A minibinder interface with odorant-binding protein 17

A methionine touched by both helices of the starting minibinder stood out in this site on odorant-binding protein 17 from Ditrysia. The structures and binding effects described here, however plausible, were computed rather than measured.

Target sequence: MSNIFLFLLCSYLISATYARSDEEIKQWFISVGMECNKDYPITPDDMQTMMQKYQIPNSKNAKCLMACVYRKANWLDSEGMFDVDSANSMMEKEHADDPAKMEKAKKLFKICKKVNDEPVTDGNEGCDRSAHMFQCLVENALKMGFKIQ

Starting binder: NELEELLKRIQKKYMKFILIFMYLFYEFFFGDASDEELEEIEKEFNELFNEFKKDMKELKKLLKELGLIDD

A model of the two together, with the target as the first chain:
């Protein structure tokens, strides 16, 4: 077995372990949602509002569910702030072979960094800021042609 | 019994709601699903929502028959 073959095999294995497959990322988000829902159960009406009206419901559980998801994704830091650098790093890792999607995500996160300047009432809990993040991310993603409608 | 079976059916539908919700969240930021694929998933969600509303009406009727809530 040549050194070239071993090098290519190692490069492949490193690449495969660095970039999770789409199925692995999907299963991770499903498991995160199931875990967060134990602490912050939301109603089917709340889900419909978020998915079909693209609005954050006026319920603490819906806001805190999103904070739980964002924190597990490292998009929300320990101070309850939108961590744009961490969000960009996640998108770079998960979309290493799709530069167009990565650039759309970076642009979206840059636009929505402004939620860090908005007032919140819950300190470091992050539920209010996560509601601001949801609203900003969905509104601007739709304008950019993310076509979930 | 009838109430226990209805509550189990409702909880099963609720867990399916969460799965669909998180799947659509994933597809919105990470996925390559076509508009047609997303529309089909939204159709599945709407069908489930209509079935869930029927179950909730059945639950309300059953709770009234059992004297657990007011008419």
């Amino acid at each position: 077995m040549s050194n070239i073959f071993l090098f290519l095999l190692c490069s492949y294995l490193i690449s495969a372990t660095y970039a999770r497959s789409d199925e692995e990322i999907k299963q991770w988000f499903i498991s995160v949602g199931m875990e967060c829902n134990k602490d912050y159960p939301i109603t089917p009406d709340d889900m419909q509002t978020m998915m079909q009206k693209y609005q954050i419901p006026n319920s603490k559980n819906a806001k805190c569910l999103m904070a739980c998801v964002y924190r597990k994704a490292n998009w929300l830091d320990s101070e309850g702030m939108f961590d744009v650098d961490s969000a960009n790093s996640m998108m770079e890792k998960e979309h290493a072979d799709d530069p167009a999607k990565m650039e759309k995500a970076k642009k979206l996160f840059k636009i929505c960094k402004k939620v860090n300047d908005e007032p919140v009432t819950d300190g470091n809990e992050g539920c209010d800021r996560s509601a601001h993040m949801f609203q900003c991310l969905v509104e601007n993603a739709l304008k950019m042609g993310f076509k979930i409608q | 019994n009838e109430l226990e079976e209805l509550l189990k059916r409702i909880q099963k539908k609720y867990m399916k709601f969460i799965l669909i919700f998180m799947y659509l969240f994933y597809e919105f930021f990470f996925g390559d699903a076509s508009d047609e694929e997303l529309e089909e998933i939204e159709k599945e969600f709407n069908e489930l929502f209509n079935e869930f509303k029927k179950d909730m009406k059945e639950l309300k009727k059953l709770l009234k028959e059992l004297g657990l809530i007011d008419d």

That methionine, the target's Met47, belonged to a largely helical, nonpolar surface that also included Met34, Met50 and Met51. The binder's first helix laid aromatic and aliphatic side chains along it, while the second met the target mainly between Pro44 and Gln52. Each step was compared with the parent sequence, meaning the best design up to that point.

Step 1. E42R, in the binder's second helix, left computed binding about the same. Glu42 had no steady partner, whereas arginine formed hydrogen bonds to the target's Tyr54 and the backbone of Met51. The added bonds brought no evident benefit, and the change was not kept.

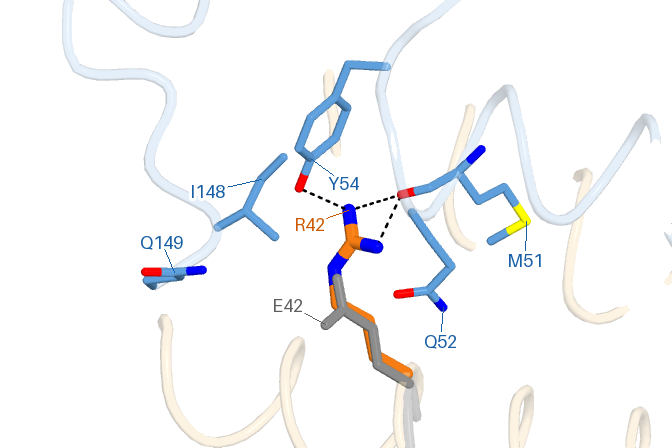
E42R is shown with the old side chain in gray, the new one in orange, and target residues including Met51, Gln52 and Tyr54 in blue. Here and below, any dashes link polar atoms that lie close in one sampled model; some don't hold up in repeat predictions, and the text doesn't count them.

Step 2. Together, F29G and F30M at the end of the first helix scored level with the parent sequence. Glycine gave up contact with the target's Trp75 and Leu137. Methionine picked up Trp75 and retained the target's Ile25, Phe29 and Met91, so repacking may have offset the lost rings. Neither change was carried forward.

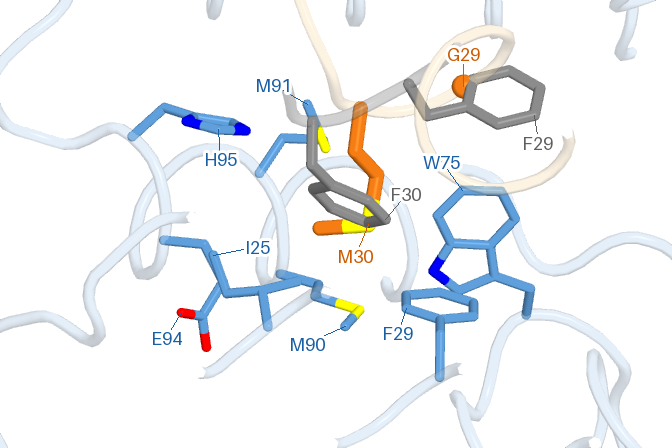
F29G and F30M are shown near target Ile25, Phe29, Trp75 and Met91.

Step 3. L38F, in the second helix, made little difference to the calculation. Leucine had rested against the target's Ile148, and phenylalanine lay against neighboring Lys147 instead. This looked like an even exchange along the target's tail, and leucine stayed.

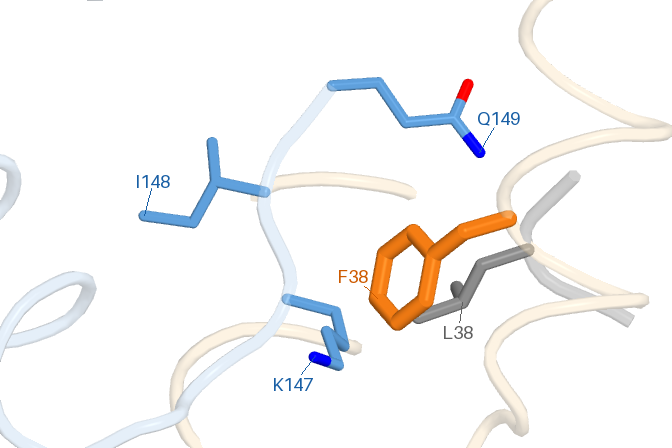
L38F appears beside target Lys147, Ile148 and Gln149.

Step 4. With I18F in the first helix, the design was predicted to bind better. Isoleucine had touched the target's Met34, Asn37 and Met47; phenylalanine kept these and also reached Gly33, Ile42 and Leu65. The larger ring probably filled a mostly nonpolar hollow more completely, using the room beside a glycine. I18F entered the parent sequence.

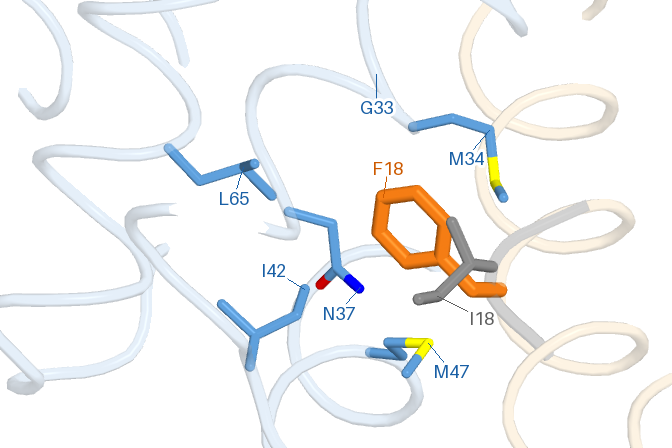
I18F is drawn among target Gly33, Met34, Asn37, Ile42, Met47 and Leu65.

Step 5. F18D, at the same position, was strongly disfavored by the calculation. The binder could not be placed reliably, so aspartate's contacts were unknown. A short, charged side chain would be expected to fit poorly where the ring had met the target's Ile42, Met47 and Leu65, since burial would strip away its water. Phe18 remained.

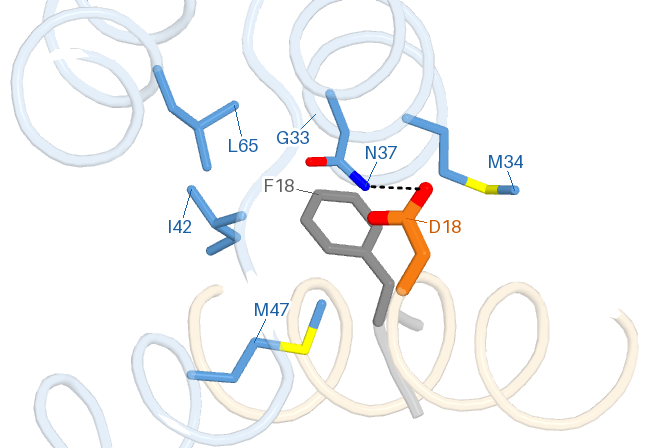
F18D is shown with target Met34, Asn37, Ile42, Met47 and Leu65.

Step 6. The first-helix pair Y14R and F21V scored far below the parent sequence and was dropped. Tyr14 had hydrogen-bonded to the target's Asn37 and Ile42 backbone, while Phe21 had nestled among its Ile42, Met47, Met50 and Met51. No dependable bound arrangement emerged for the variant. Either the new charge or the loss of aromatic bulk could have been responsible.

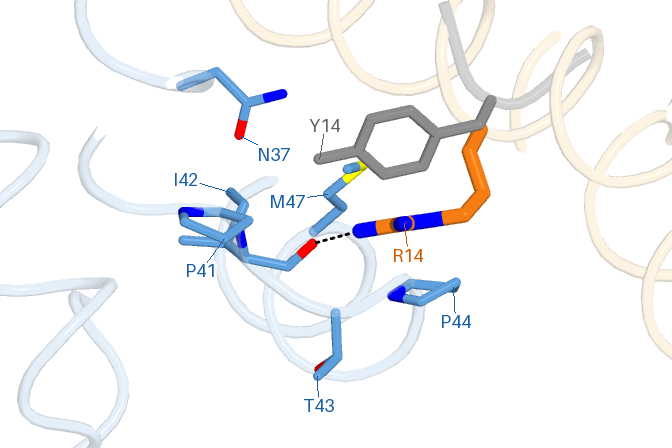
Y14R appears near target Asn37, Ile42, Pro44 and Met47.

Step 7. After Y26M in the first helix, the modelled interaction was essentially unchanged. Methionine lost tyrosine's contact with the target's Ile25 but still covered its Lys26 and Phe29, suggesting that a flexible nonpolar chain could stand in for this ring. The parent sequence kept tyrosine.

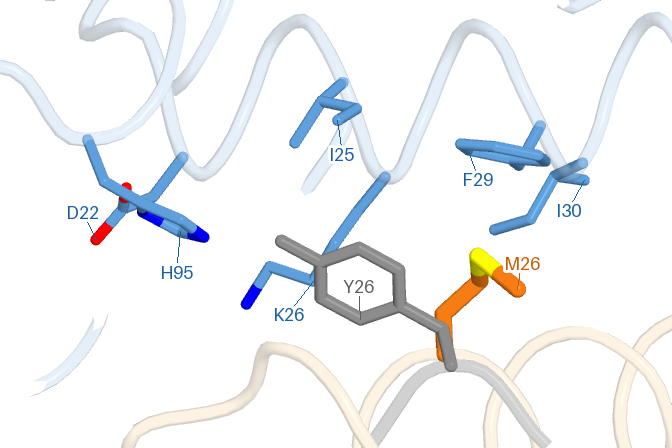
Y26M is drawn with target Asp22, Ile25, Lys26 and Phe29.

Step 8. Computed binding went up sharply with L24F in the first helix. Leucine had met only the target's Met51, whereas phenylalanine spanned Met51 and Tyr54. An aromatic ring pairs well with both methionine sulfur and another ring, which plausibly explained the gain. Nearby, the binder's Glu42 replaced its Asn46 as hydrogen-bond partner to target Gln52. L24F was carried forward.

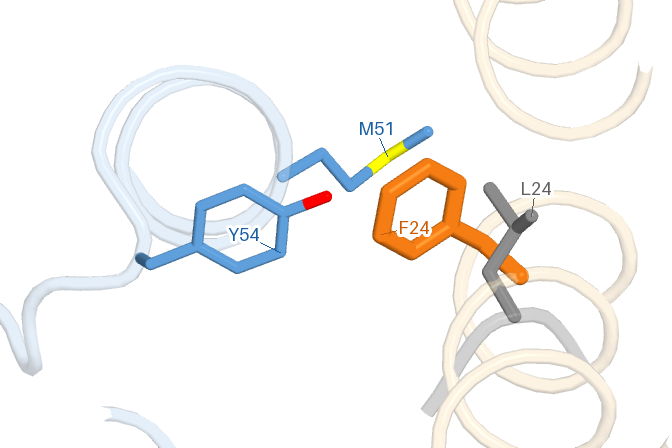
L24F is shown beside target Met51 and Tyr54.

Step 9. F30I, at the end of the first helix, scored on a par with the parent sequence and was not adopted. Isoleucine exchanged the target's Met91 for Ile25, while preserving contact with its Phe29 and a hydrogen bond from the binder backbone to Lys101. The ring appeared dispensable.

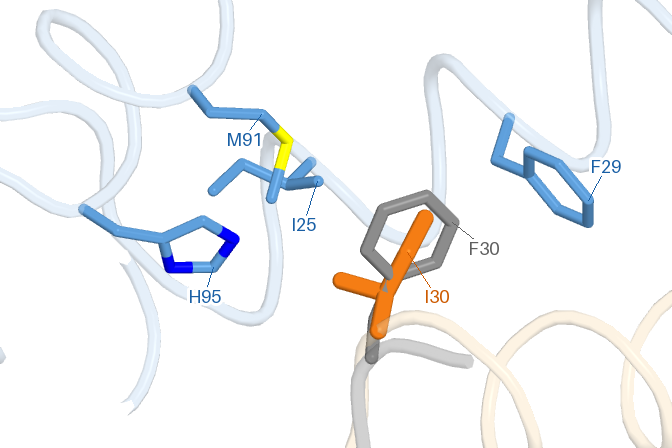
F30I appears with target Ile25, Phe29, Met91 and His95.

Step 10. The calculation was indifferent to Y14L in the first helix. Leucine touched only the target's Pro44, losing Met47 and the hydrogen bonds to Asn37 and the Ile42 backbone. Those bonds may have done little more than replace bonds to water. Tyr14 stayed in the parent sequence.

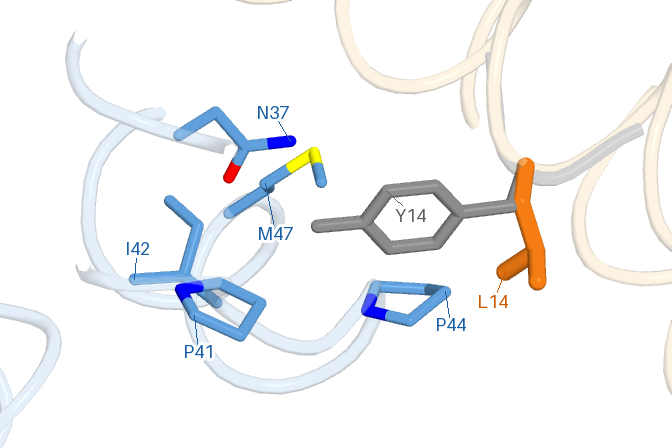
Y14L is drawn near target Asn37, Ile42, Pro44 and Met47.

Step 11. F30M, this time alone, left computed binding steady. Methionine held on to the target's Phe29 but lost the Met91 contact and the backbone bond to Lys101. This again suggested a tolerant helix end, and the change was set aside.

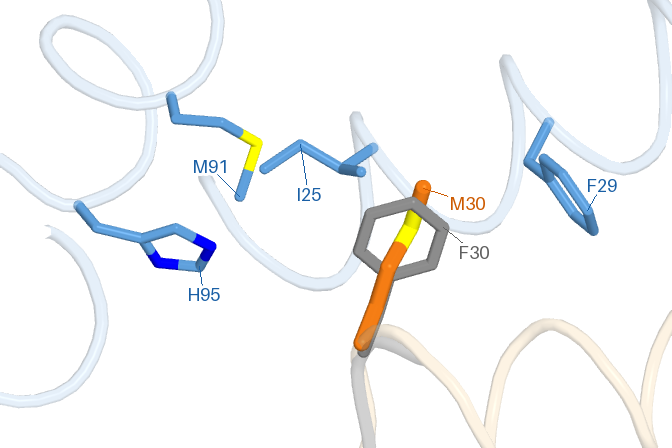
F30M is shown among target Ile25, Phe29, Met91 and His95.

Step 12. The modelled interaction got weaker when M15Q and F24S were combined in the first helix. Met15 had only grazed the target's Met34, and glutamine found no lasting partner. Serine lost the target's Tyr54 and scarcely reached Met51. Removing the ring seemed the likelier cause, although the changes were not separated. Both were discarded.

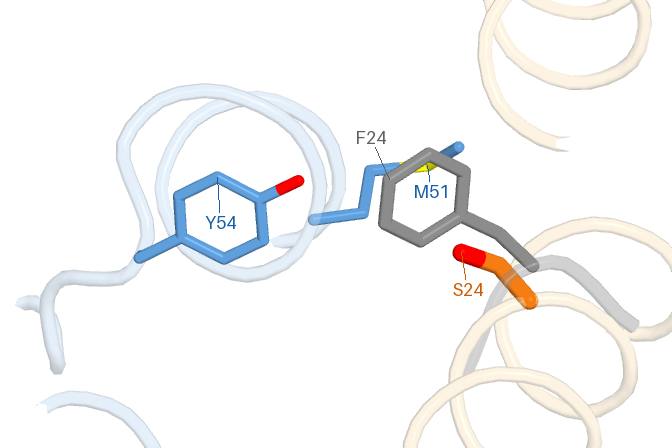
F24S appears beside target Met51 and Tyr54.

Step 13. F28M, late in the first helix, was predicted to bind worse. Phenylalanine had bridged the target's Tyr54 and a patch formed by Val138, Ala141, Leu142 and Lys147; methionine retained only Tyr54. A broad ring was apparently better suited to spanning these surfaces, and Phe28 was retained.

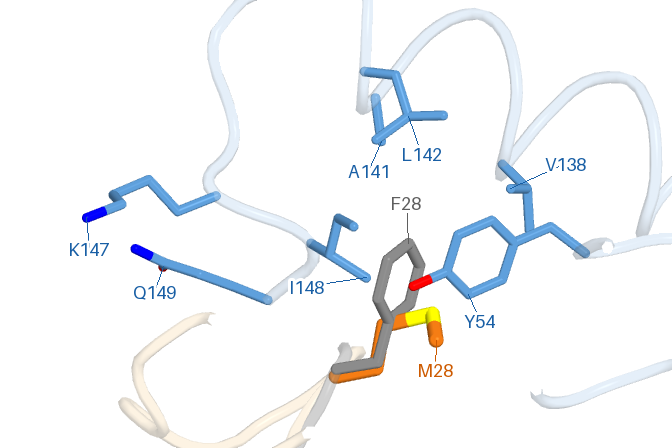
F28M is drawn with target Tyr54, Val138, Ala141, Leu142 and Lys147.

Step 14. Computed binding went down steeply with F21Y and F25K, both in the first helix. Tyrosine kept the same partners as Phe21. Lysine left the target's Met50, Met51 and Phe134 for its Phe29 and Met66, with no acidic partner. Burying that charge was probably costly, though the added hydroxyl could also have contributed. The pair was rejected.

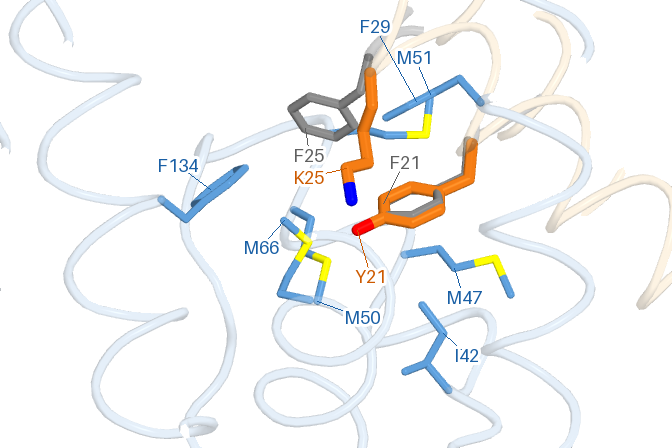
F21Y and F25K are shown among target Phe29, Met47, Met50, Met51, Met66 and Phe134.

Step 15. F49H, in the second helix, scored about the same as the parent sequence. Phenylalanine had lain across the target's Pro44, Asp45 and Gln48, while histidine hydrogen-bonded to Asp45 and Gln48. This partly polar patch seemed to accept either kind of interaction. Phe49 stayed.

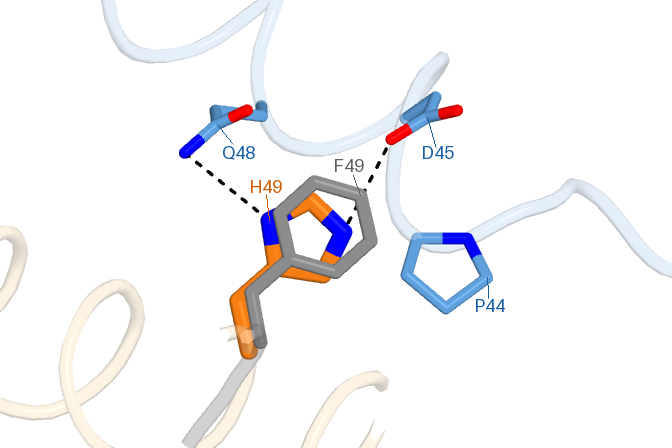
F49H appears near target Pro44, Asp45 and Gln48.

Step 16. F24M made the modelled interaction much weaker and was not kept. Methionine still met the target's Met51 but lost Tyr54, and the binder's Glu42 also came away from Met51. This single change supported the value of a ring reaching Tyr54. The contacts did not explain why the drop exceeded that of the pair containing F24S.

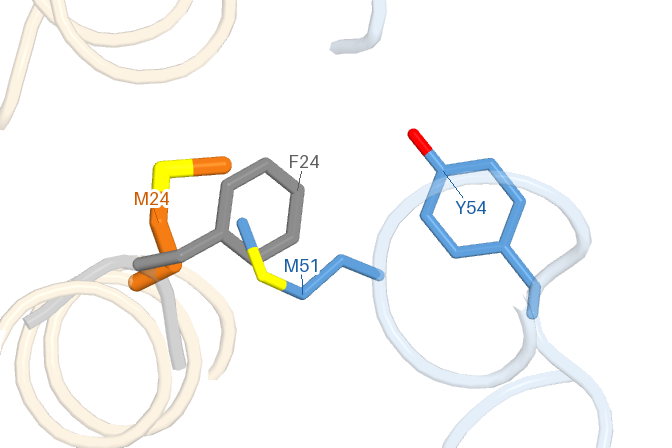
F24M is drawn beside target Met51 and Tyr54.

Step 17. The calculation heavily disfavored F21N with Y26F in the first helix. Asparagine touched the target's Met47 and bonded to its backbone but lost Ile42, Met50 and Met51. Phenylalanine at position 26 lost target Ile25 and the bond to the Asp22 backbone. Since that position had tolerated methionine, the smaller, polar residue at 21 was the more probable cause. Neither change was retained.

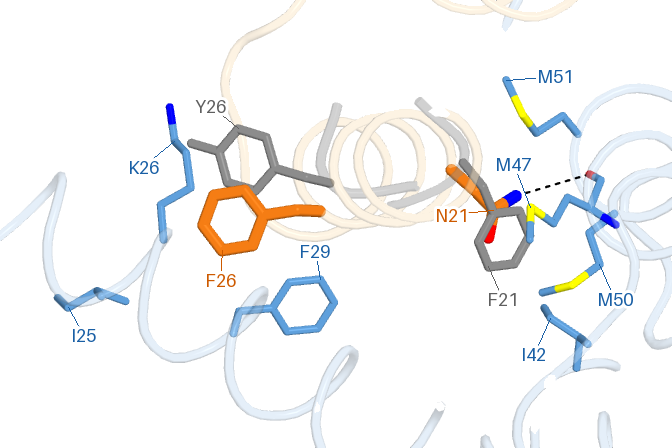
F21N and Y26F are shown with target Lys26, Phe29, Ile42, Met47, Met50 and Met51.

Step 18. L19F, in the first helix, had no appreciable effect on computed binding. Phenylalanine added the target's Ile30 to leucine's existing contact with Met34. Wider coverage alone did not appear sufficient, and the parent sequence stood.

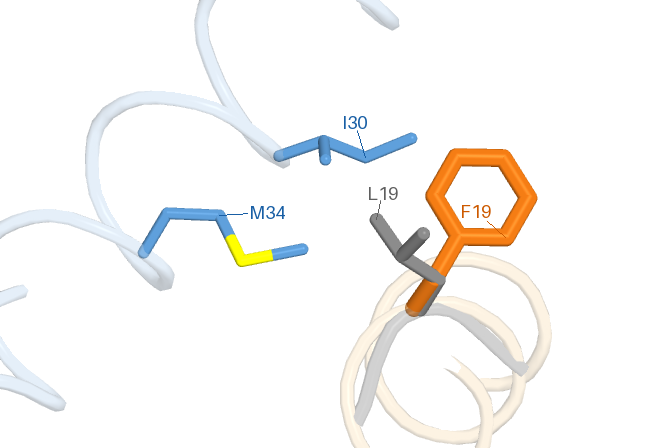
L19F appears beside target Ile30 and Met34.

Step 19. With F17L and L19Y in the first helix, the design was predicted to bind far better, and both changes were kept. Leu17 retained the target's Pro44 but gave up Met47. Tyr19 covered the target's Ile30 and Met34, just as phenylalanine had done without benefit. The contacts therefore did not explain the gain, which could have come from either change or their combination.

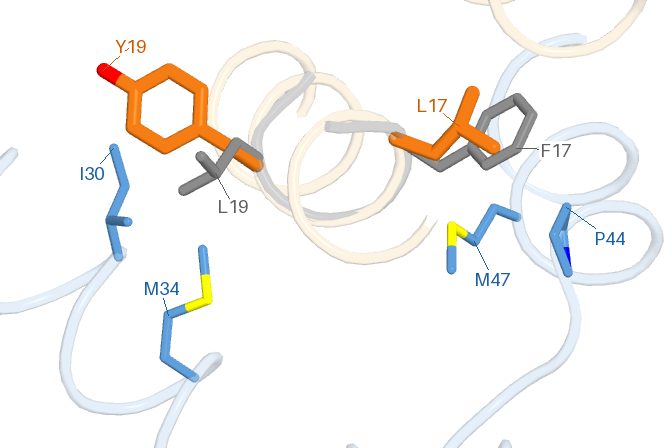
F17L and L19Y are drawn with target Ile30, Met34, Pro44 and Met47.

The best design overall carried F17L, I18F, L19Y and L24F. It scored far above the starting binder, and its interface was predicted with confidence.

Final binder: NELEELLKRIQKKYMKLFYIFMYFFYEFFFGDASDEELEEIEKEFNELFNEFKKDMKELKKLLKELGLIDD

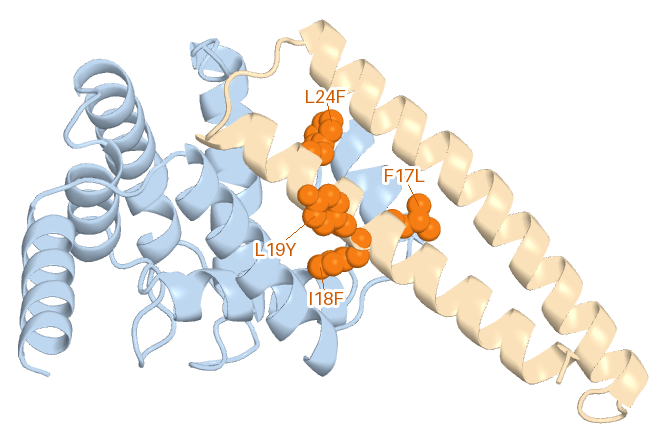
The whole final complex is shown with the target in pale blue, the binder in pale orange, and side chains that differ from the start as orange spheres.

Against this target, the predictions favored a first helix presenting large aromatic side chains to the methionine-rich surface. The clearest cases were the binder's Phe18 in the hollow by target Ile42, Met47 and Leu65, Phe24 across target Met51 and Tyr54, and Phe28 between target Tyr54 and the Val138 patch. Keeping the binder's Phe21 and Phe25 against target Met50 and Met51 was also favored, as was combining Leu17 with Tyr19, though that evidence came only from paired changes.

Binder positions 14, 26, 30, 38, 42 and 49 tolerated the single changes tried, and extra hydrogen bonds from 42 or 49 brought no predicted gain. The calculation favored preserving the central rings, which meant avoiding charged or small polar residues in their place and avoiding even methionine at positions 24 and 28.